# Side-chain substitutions in a nanobody designed against a UbiC-associated domain protein

The target was a UbiC transcription regulator-associated domain-containing protein from Devosiaceae, possibly represented here by a single domain.

Target sequence: MAADSEGWGMGLQFEVVDLRTDLICASEMVEGAASPEEAARRVLGIDVFRSGKRQDLVARVYWQRRGEPKNMVRLYSRPYFQ

Starting nanobody (VHH): QVQLVESGGGMVQPGGSLRLSCAASGFTFSSDVMSWVRRAPGKGPEWVSYITSFFNSKDYADSVKGRFTISRDNAKNTLYLQMNSLKPEDTALYYCARARPVGGPGIEPIWGQGTQVTVSS

In silico complex, binder last:
Amino acid sequence: MAADSEGWGMGLQFEVVDLRTDLICASEMVEGAASPEEAARRVLGIDVFRSGKRQDLVARVYWQRRGEPKNMVRLYSRPYFQ
Amino acid sequence: QVQLVESGGGMVQPGGSLRLSCAASGFTFSSDVMSWVRRAPGKGPEWVSYITSFFNSKDYADSVKGRFTISRDNAKNTLYLQMNSLKPEDTALYYCARARPVGGPGIEPIWGQGTQVTVSS
Repeated sequence: MAADSEGWGMGLQFEVVDLRTDLICASEMVEGAASPEEAARRVLGIDVFRSGKRQDLVARVYWQRRGEPKNMVRLYSRPYFQ
Repeated sequence: QVQLVESGGGMVQPGGSLRLSCAASGFTFSSDVMSWVRRAPGKGPEWVSYITSFFNSKDYADSVKGRFTISRDNAKNTLYLQMNSLKPEDTALYYCARARPVGGPGIEPIWGQGTQVTVSS
């Protein structure tokens, strides 16, 4: 595998904030996840979804590629279908 | 031993500003999410803001957005809360707090002693 100038490892780092506590939250860094959902699954140990009800909000995940604005997504423990 | 010591509180008129500091020792400050929490007279604790450790990502309670700014200086092991446009409703004992580790067994959050902020004519 010769030509890919960007490389395979990427080194993308996700900061997962666990929002399941009521007053004070904690975070964990995850390296090498393919997505913020994968990063959150590694930290929280549950499946997560990009949309959901406020009561099901379980994480915020932050990441930033070099030279780009910071990203954030909210992740939910149950999907919202409708 | 783990310690958090708040300072910078005081009495100020409505519309005024204060900057709170929280000096941390006894743990790896740079690795933890840090938070400000306040307790108004006769009320339970209210979360105010957090700042994350890696990206310094910040969030605020709706009641303080646009008026308060959290920041940290990892070289000095110090957390700050810049409070502008203060209102009487902001009167409270302000605590900094260290979050418990994610997935850690039973480790309680660490609180400081608090610093009093009084906003009054």

The site comprised target strand residues, including E15, V17, S27, R60 and Y62, and loop residues, including L23, I24, C25 and K70. Numbering is sequential along each chain and follows no antibody scheme. All structures and binding effects were predicted by a model, and experiments might show otherwise. Each mutant was compared with its parent sequence, the best nanobody up to that point.

## 1. Y50->I and D59->P

With Y50->I and D59->P in CDR2, the nanobody was predicted to bind far more weakly. Y50 had rested against target V17 and C25 and hydrogen-bonded to Y62, while D59 had formed a salt bridge with target R60. Neither new side chain could supply those polar bonds, but no reliable complex emerged to show which change mattered.

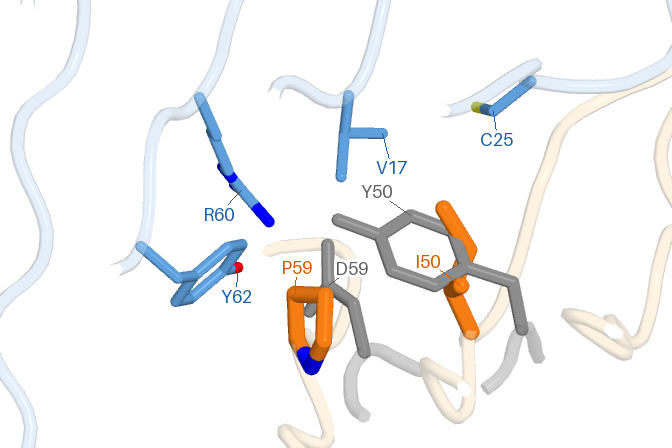
Y50->I and D59->P near target V17, C25, R60 and Y62, with old side chains gray, new ones orange and target residues blue. Each close-up shows one of several predicted models, with close polar atoms joined by dashes; the description keeps to bonds found in a majority of the models.

## 2. Y50->F and S57->I

The CDR2 pair Y50->F and S57->I left predicted binding about the same. F50 still touched target C25 but lost V17 and, lacking a hydroxyl, the bond to Y62. I57 lay against target Y62 and K70, although two hydrogen bonds to K70 disappeared. Added nonpolar contact may have offset these losses.

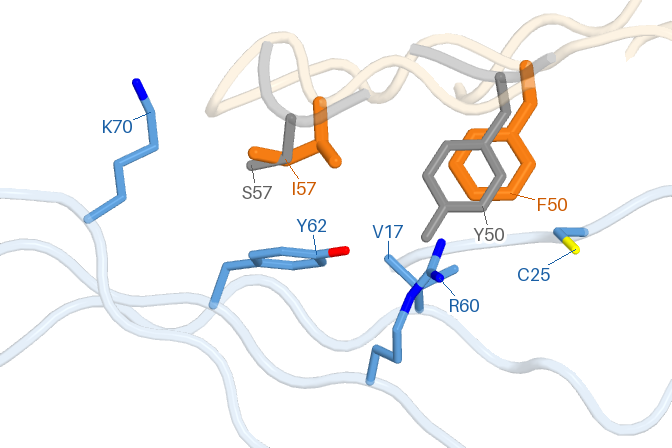
Y50->F and S57->I with target V17, C25, R60, Y62 and K70.

## 3. S53->I and F55->W

Combining S53->I and F55->W in CDR2 was expected to hurt binding. I53 kept the backbone hydrogen bond to target E15 but lost serine's side-chain bond. The larger W55 reached target Q13 and M29 while giving up packing against E15. Poorer contact with that glutamate may have outweighed the gains.

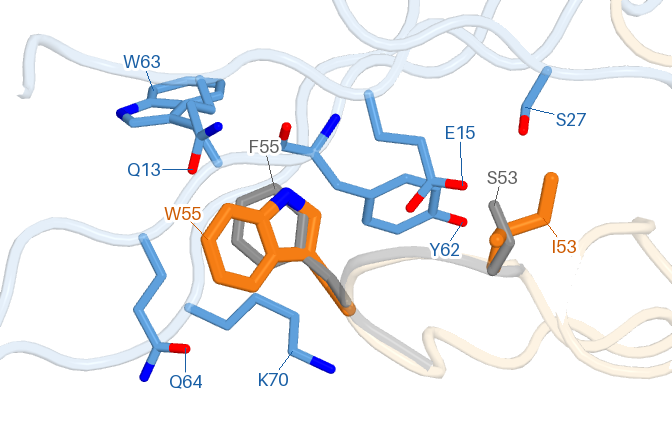
S53->I and F55->W among target Q13, E15, Y62, W63, Q64 and K70.

## 4. S57->A and P105->R

For S57->A in CDR2 with P105->R in CDR3, the predicted effect was positive, and both entered the parent sequence. A57 stayed against target Y62 but lost the hydrogen bond to K70. Unlike proline, R105 made steady contact, lying against target R20 despite their like charges. These contacts did not clearly explain the gain.

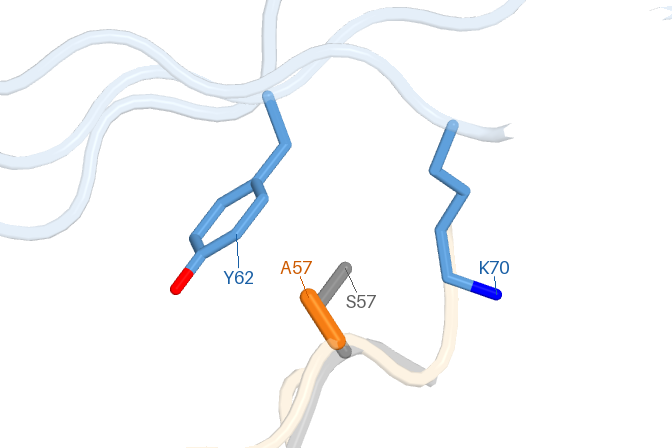
S57->A beside target Y62 and K70.

## 5. P109->R

P109->R in CDR3 had an essentially neutral predicted effect and was not kept. Arginine preserved proline's contact with target I24 and added a hydrogen bond to its backbone. The cost of ordering a long, flexible side chain may have cancelled that benefit.

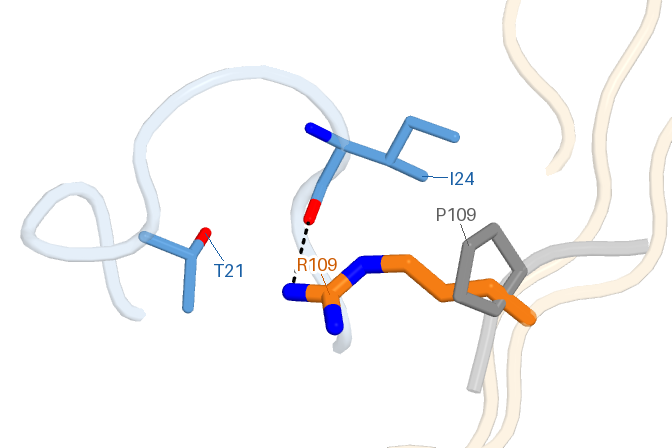
P109->R near target T21 and I24.

## 6. F55->R

The CDR2 mutant F55->R was predicted to bind much more weakly. Phenylalanine had nestled among target Q13, E15, Y62, W63, Q64 and K70, whereas arginine retained only a backbone hydrogen bond to K70. As the sole substitution, it suggested that this patch favored a nonpolar group over a charged one.

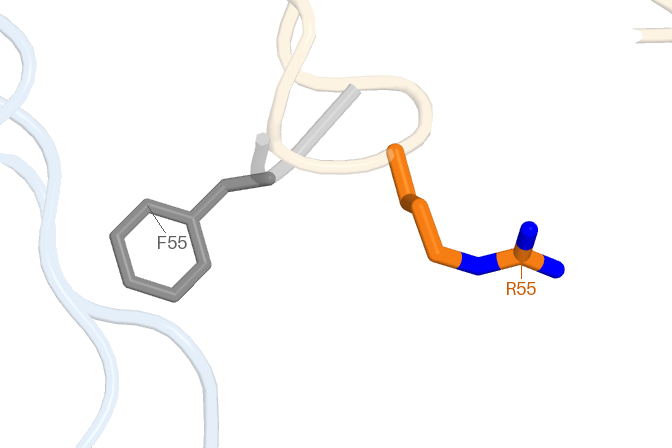
F55->R, with the old binder overlaid on the new pose and no target residue near enough to draw.

## 7. Y50->P and A97->K

Y50->P in CDR2 and A97->K in CDR3 together had a strongly negative predicted effect. The mutant could not be placed on the target with confidence. Proline removed the ring that had met target V17, C25 and Y62, and lysine put bulk and charge where alanine had touched target I24. Either could have been responsible.

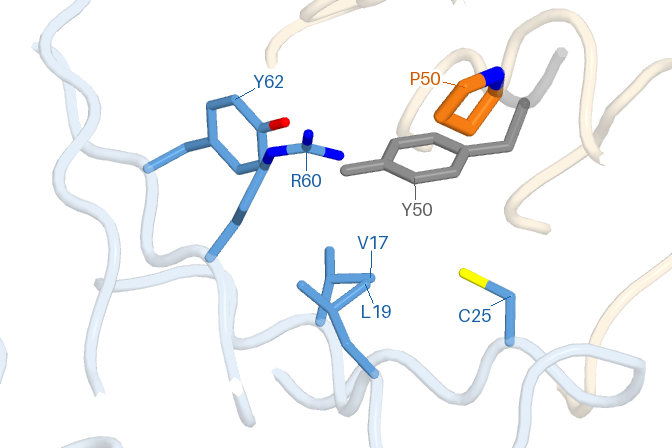
Y50->P with target V17, L19, C25, R60 and Y62.

## 8. V33->T and R105->G

Predicted binding hardly changed with V33->T in CDR1 and R105->G in CDR3. T33 traded valine's packing against target A26 and S27 for a hydrogen bond to S27, while G105 gave up contact with target R20. The arginine contact therefore appeared dispensable, unless threonine compensated for it. The parent sequence stood.

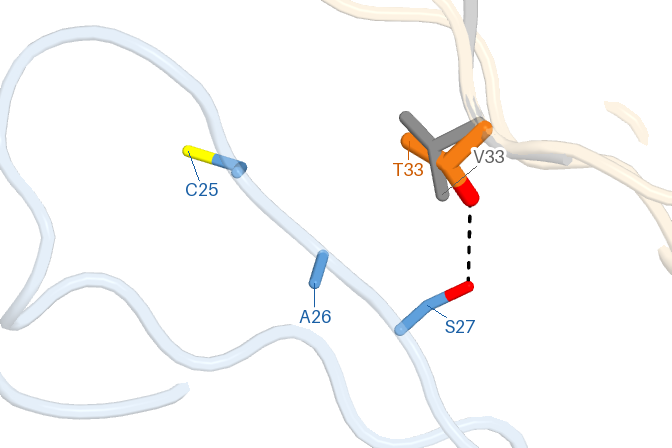
V33->T beside target C25, A26 and S27.

## 9. D59->N

D59->N in CDR2 was expected neither to help nor to hurt, and was not adopted. Asparagine remained against target R60 and replaced the salt bridge with a hydrogen bond. A neutral polar partner thus seemed sufficient for this arginine.

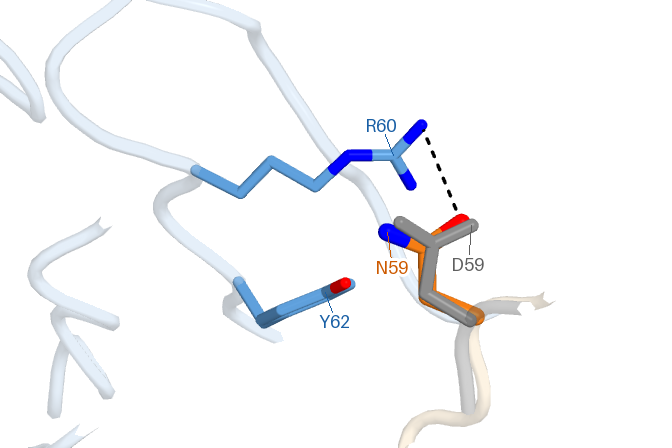
D59->N near target R60 and Y62.

## 10. V33->D and K58->T

A mutant carrying V33->D in CDR1 and K58->T in CDR2 was predicted to bind more tightly and became the parent sequence. In place of valine's nonpolar contacts, D33 hydrogen-bonded to both the backbone and side chain of target S27. This may have outweighed its proximity to the like-charged target E15 and the loss of binder S53's bonds to that residue. Position 58 only grazed the target before and after, though a contribution could not be excluded.

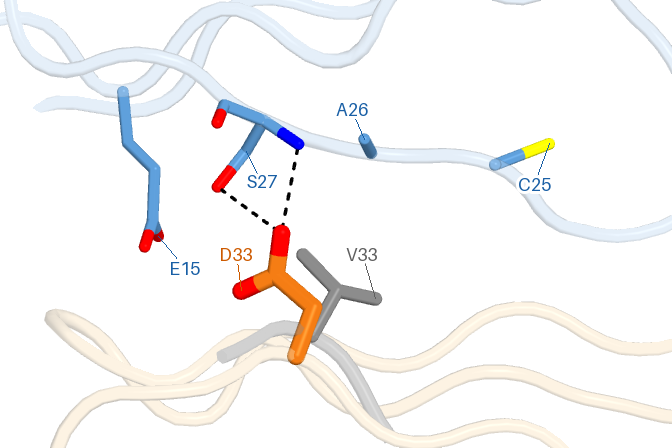
V33->D with target E15, C25, A26 and S27.

## 11. P109->V

P109->V in CDR3 was expected to help and was carried forward. In this parent sequence, proline no longer had a steady target contact, and valine restored packing against target I24. Binder I107 also gained contact with target C25, although binder W47 and A97 lost theirs with L23 and I24. A compact, branched hydrophobic group apparently suited this nonpolar loop.

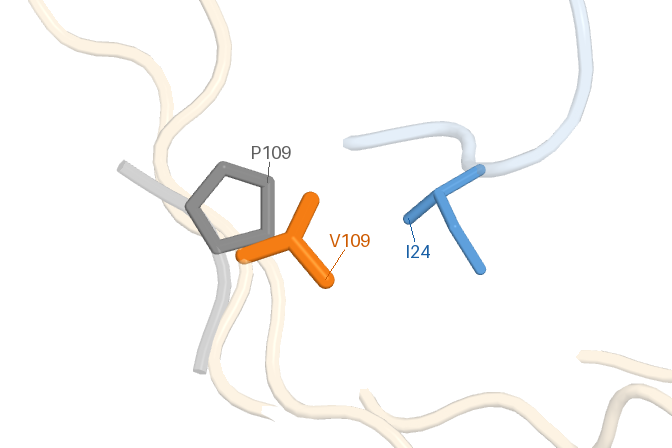
P109->V beside target I24.

## 12. D33->T

The predicted effect of D33->T in CDR1 was negative. Threonine kept a hydrogen bond to the side chain of target S27 but lost the backbone bond and the packing there. This single substitution supported a role for aspartate itself, probably because its carboxylate could engage both parts of the serine.

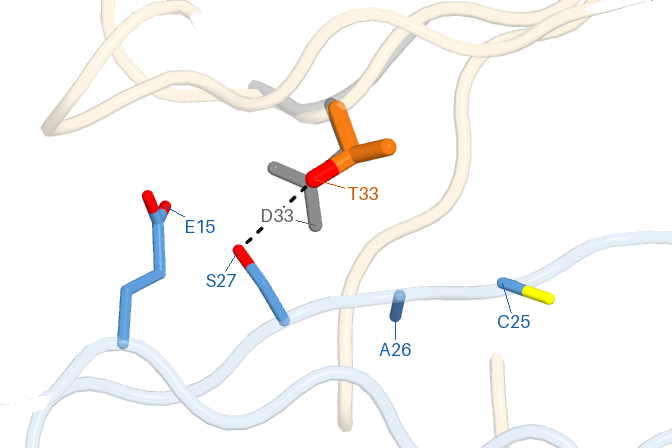
D33->T near target E15, C25, A26 and S27.

## 13. D33->Y and A57->L

Pairing D33->Y in CDR1 with A57->L in CDR2 was expected to hurt binding severely. No dependable binding geometry was obtained. Tyrosine removed the carboxylate that had held target S27, and leucine enlarged the side chain facing target Y62, so crowding was plausible at either position.

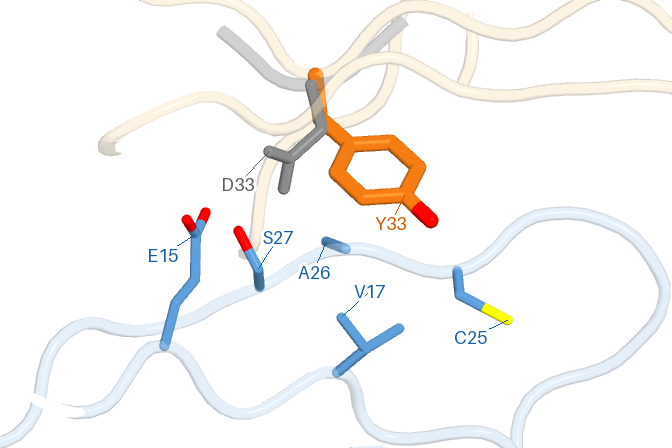
D33->Y among target E15, V17, C25, A26 and S27.

## 14. F55->T and A57->L

The CDR2 substitutions F55->T and A57->L gave far weaker predicted binding. Threonine was probably too small and polar to replace the ring against target Y62, W63 and Q64, but the modelled complex was too uncertain to confirm this. A57->L was never examined alone, so its share remained unknown.

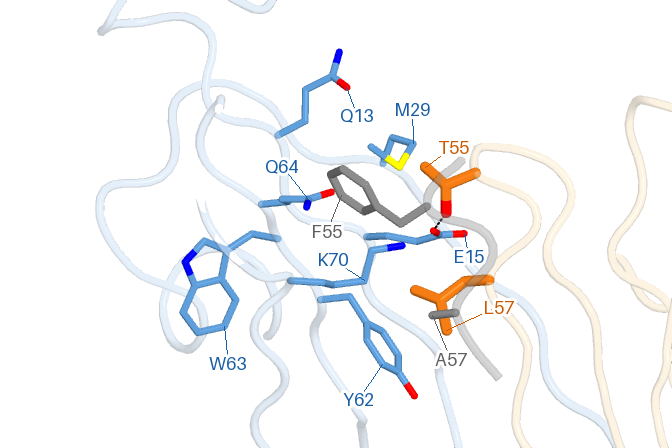
F55->T and A57->L with target E15, Y62, W63, Q64 and K70.

## 15. F55->L and R105->S

With F55->L in CDR2 and R105->S in CDR3, predicted binding roughly matched that of the parent sequence, which was retained. L55 preserved the backbone bonds to target E15 and K70 and all the packing except that with Q64, suggesting that aromaticity was not essential. Both arginine and serine at position 105 merely brushed target R20.

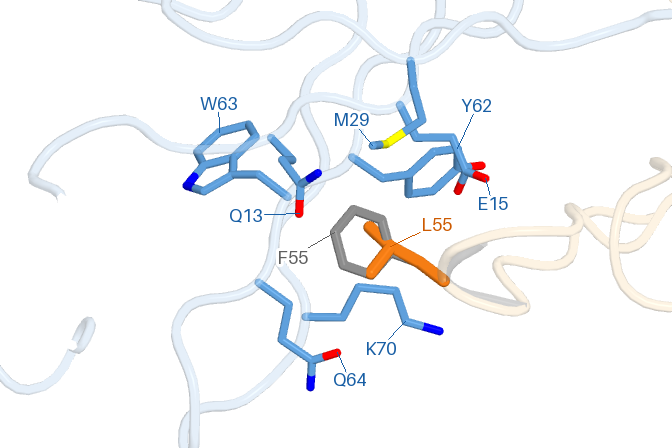
F55->L among target E15, Y62, W63, Q64 and K70.

## 16. T52->N and A57->Q

Together, T52->N and A57->Q in CDR2 had a large negative predicted effect. T52 had touched and hydrogen-bonded to target E15, and A57 had sat against target Y62. The longer amide side chains may have fitted poorly, but without a credible pose the cause was unresolved.

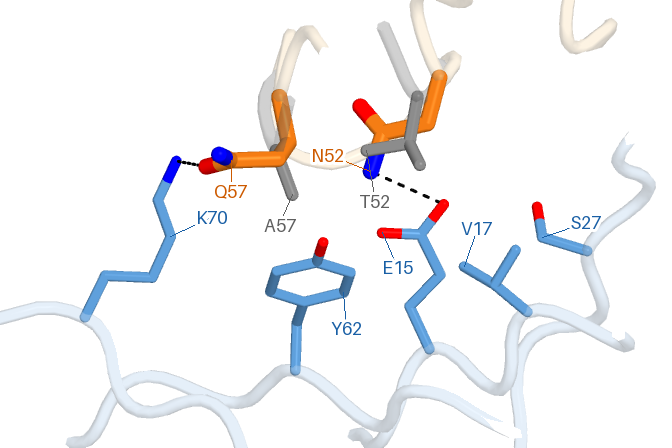
T52->N and A57->Q near target E15, V17, S27, Y62 and K70.

## Final design and interface preferences

Mutant 11 was the best overall and was predicted to bind far more tightly than the starting nanobody. It carried V33->D, S57->A, K58->T, P105->R and P109->V.

Final sequence: QVQLVESGGGMVQPGGSLRLSCAASGFTFSSDDMSWVRRAPGKGPEWVSYITSFFNATDYADSVKGRFTISRDNAKNTLYLQMNSLKPEDTALYYCARARPVGGRGIEVIWGQGTQVTVSS

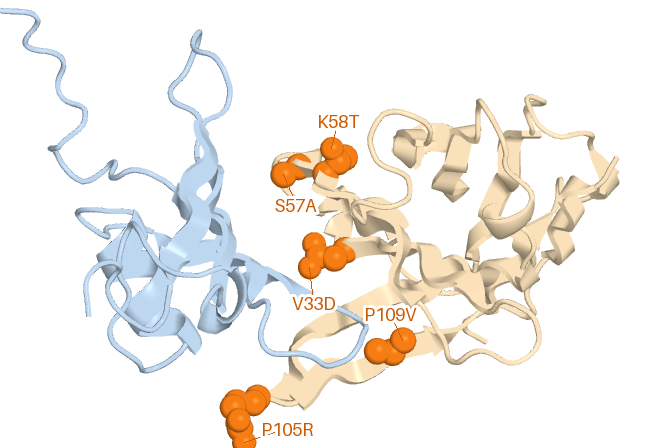
The final complex, with the target pale blue, the binder pale orange and side chains that differ from the start as orange spheres.

The predictions favored an interface centered on CDR2. A sizeable hydrophobic residue at binder position 55, phenylalanine or leucine, covered the patch around target Y62 and W63. It was supported by an aromatic ring at 50, hydrogen bonds from T52 and the F54 backbone to target E15, and aspartate or asparagine at 59 facing target R60. Outside CDR2, the predictions favored aspartate at 33 for target S27 and valine at 109 for target I24, while framework V37, P45 and W111 covered target L23. Binder position 105 appeared permissive.

The clearest substitution to avoid was arginine at 55, and threonine at 33 was predicted to be inferior to aspartate. The predictions also disfavored mutants with a nonaromatic residue at 50, asparagine at 52, threonine at 55, leucine or glutamine at 57, proline at 59, tyrosine at 33 or lysine at 97, although each of these was seen only alongside a second substitution.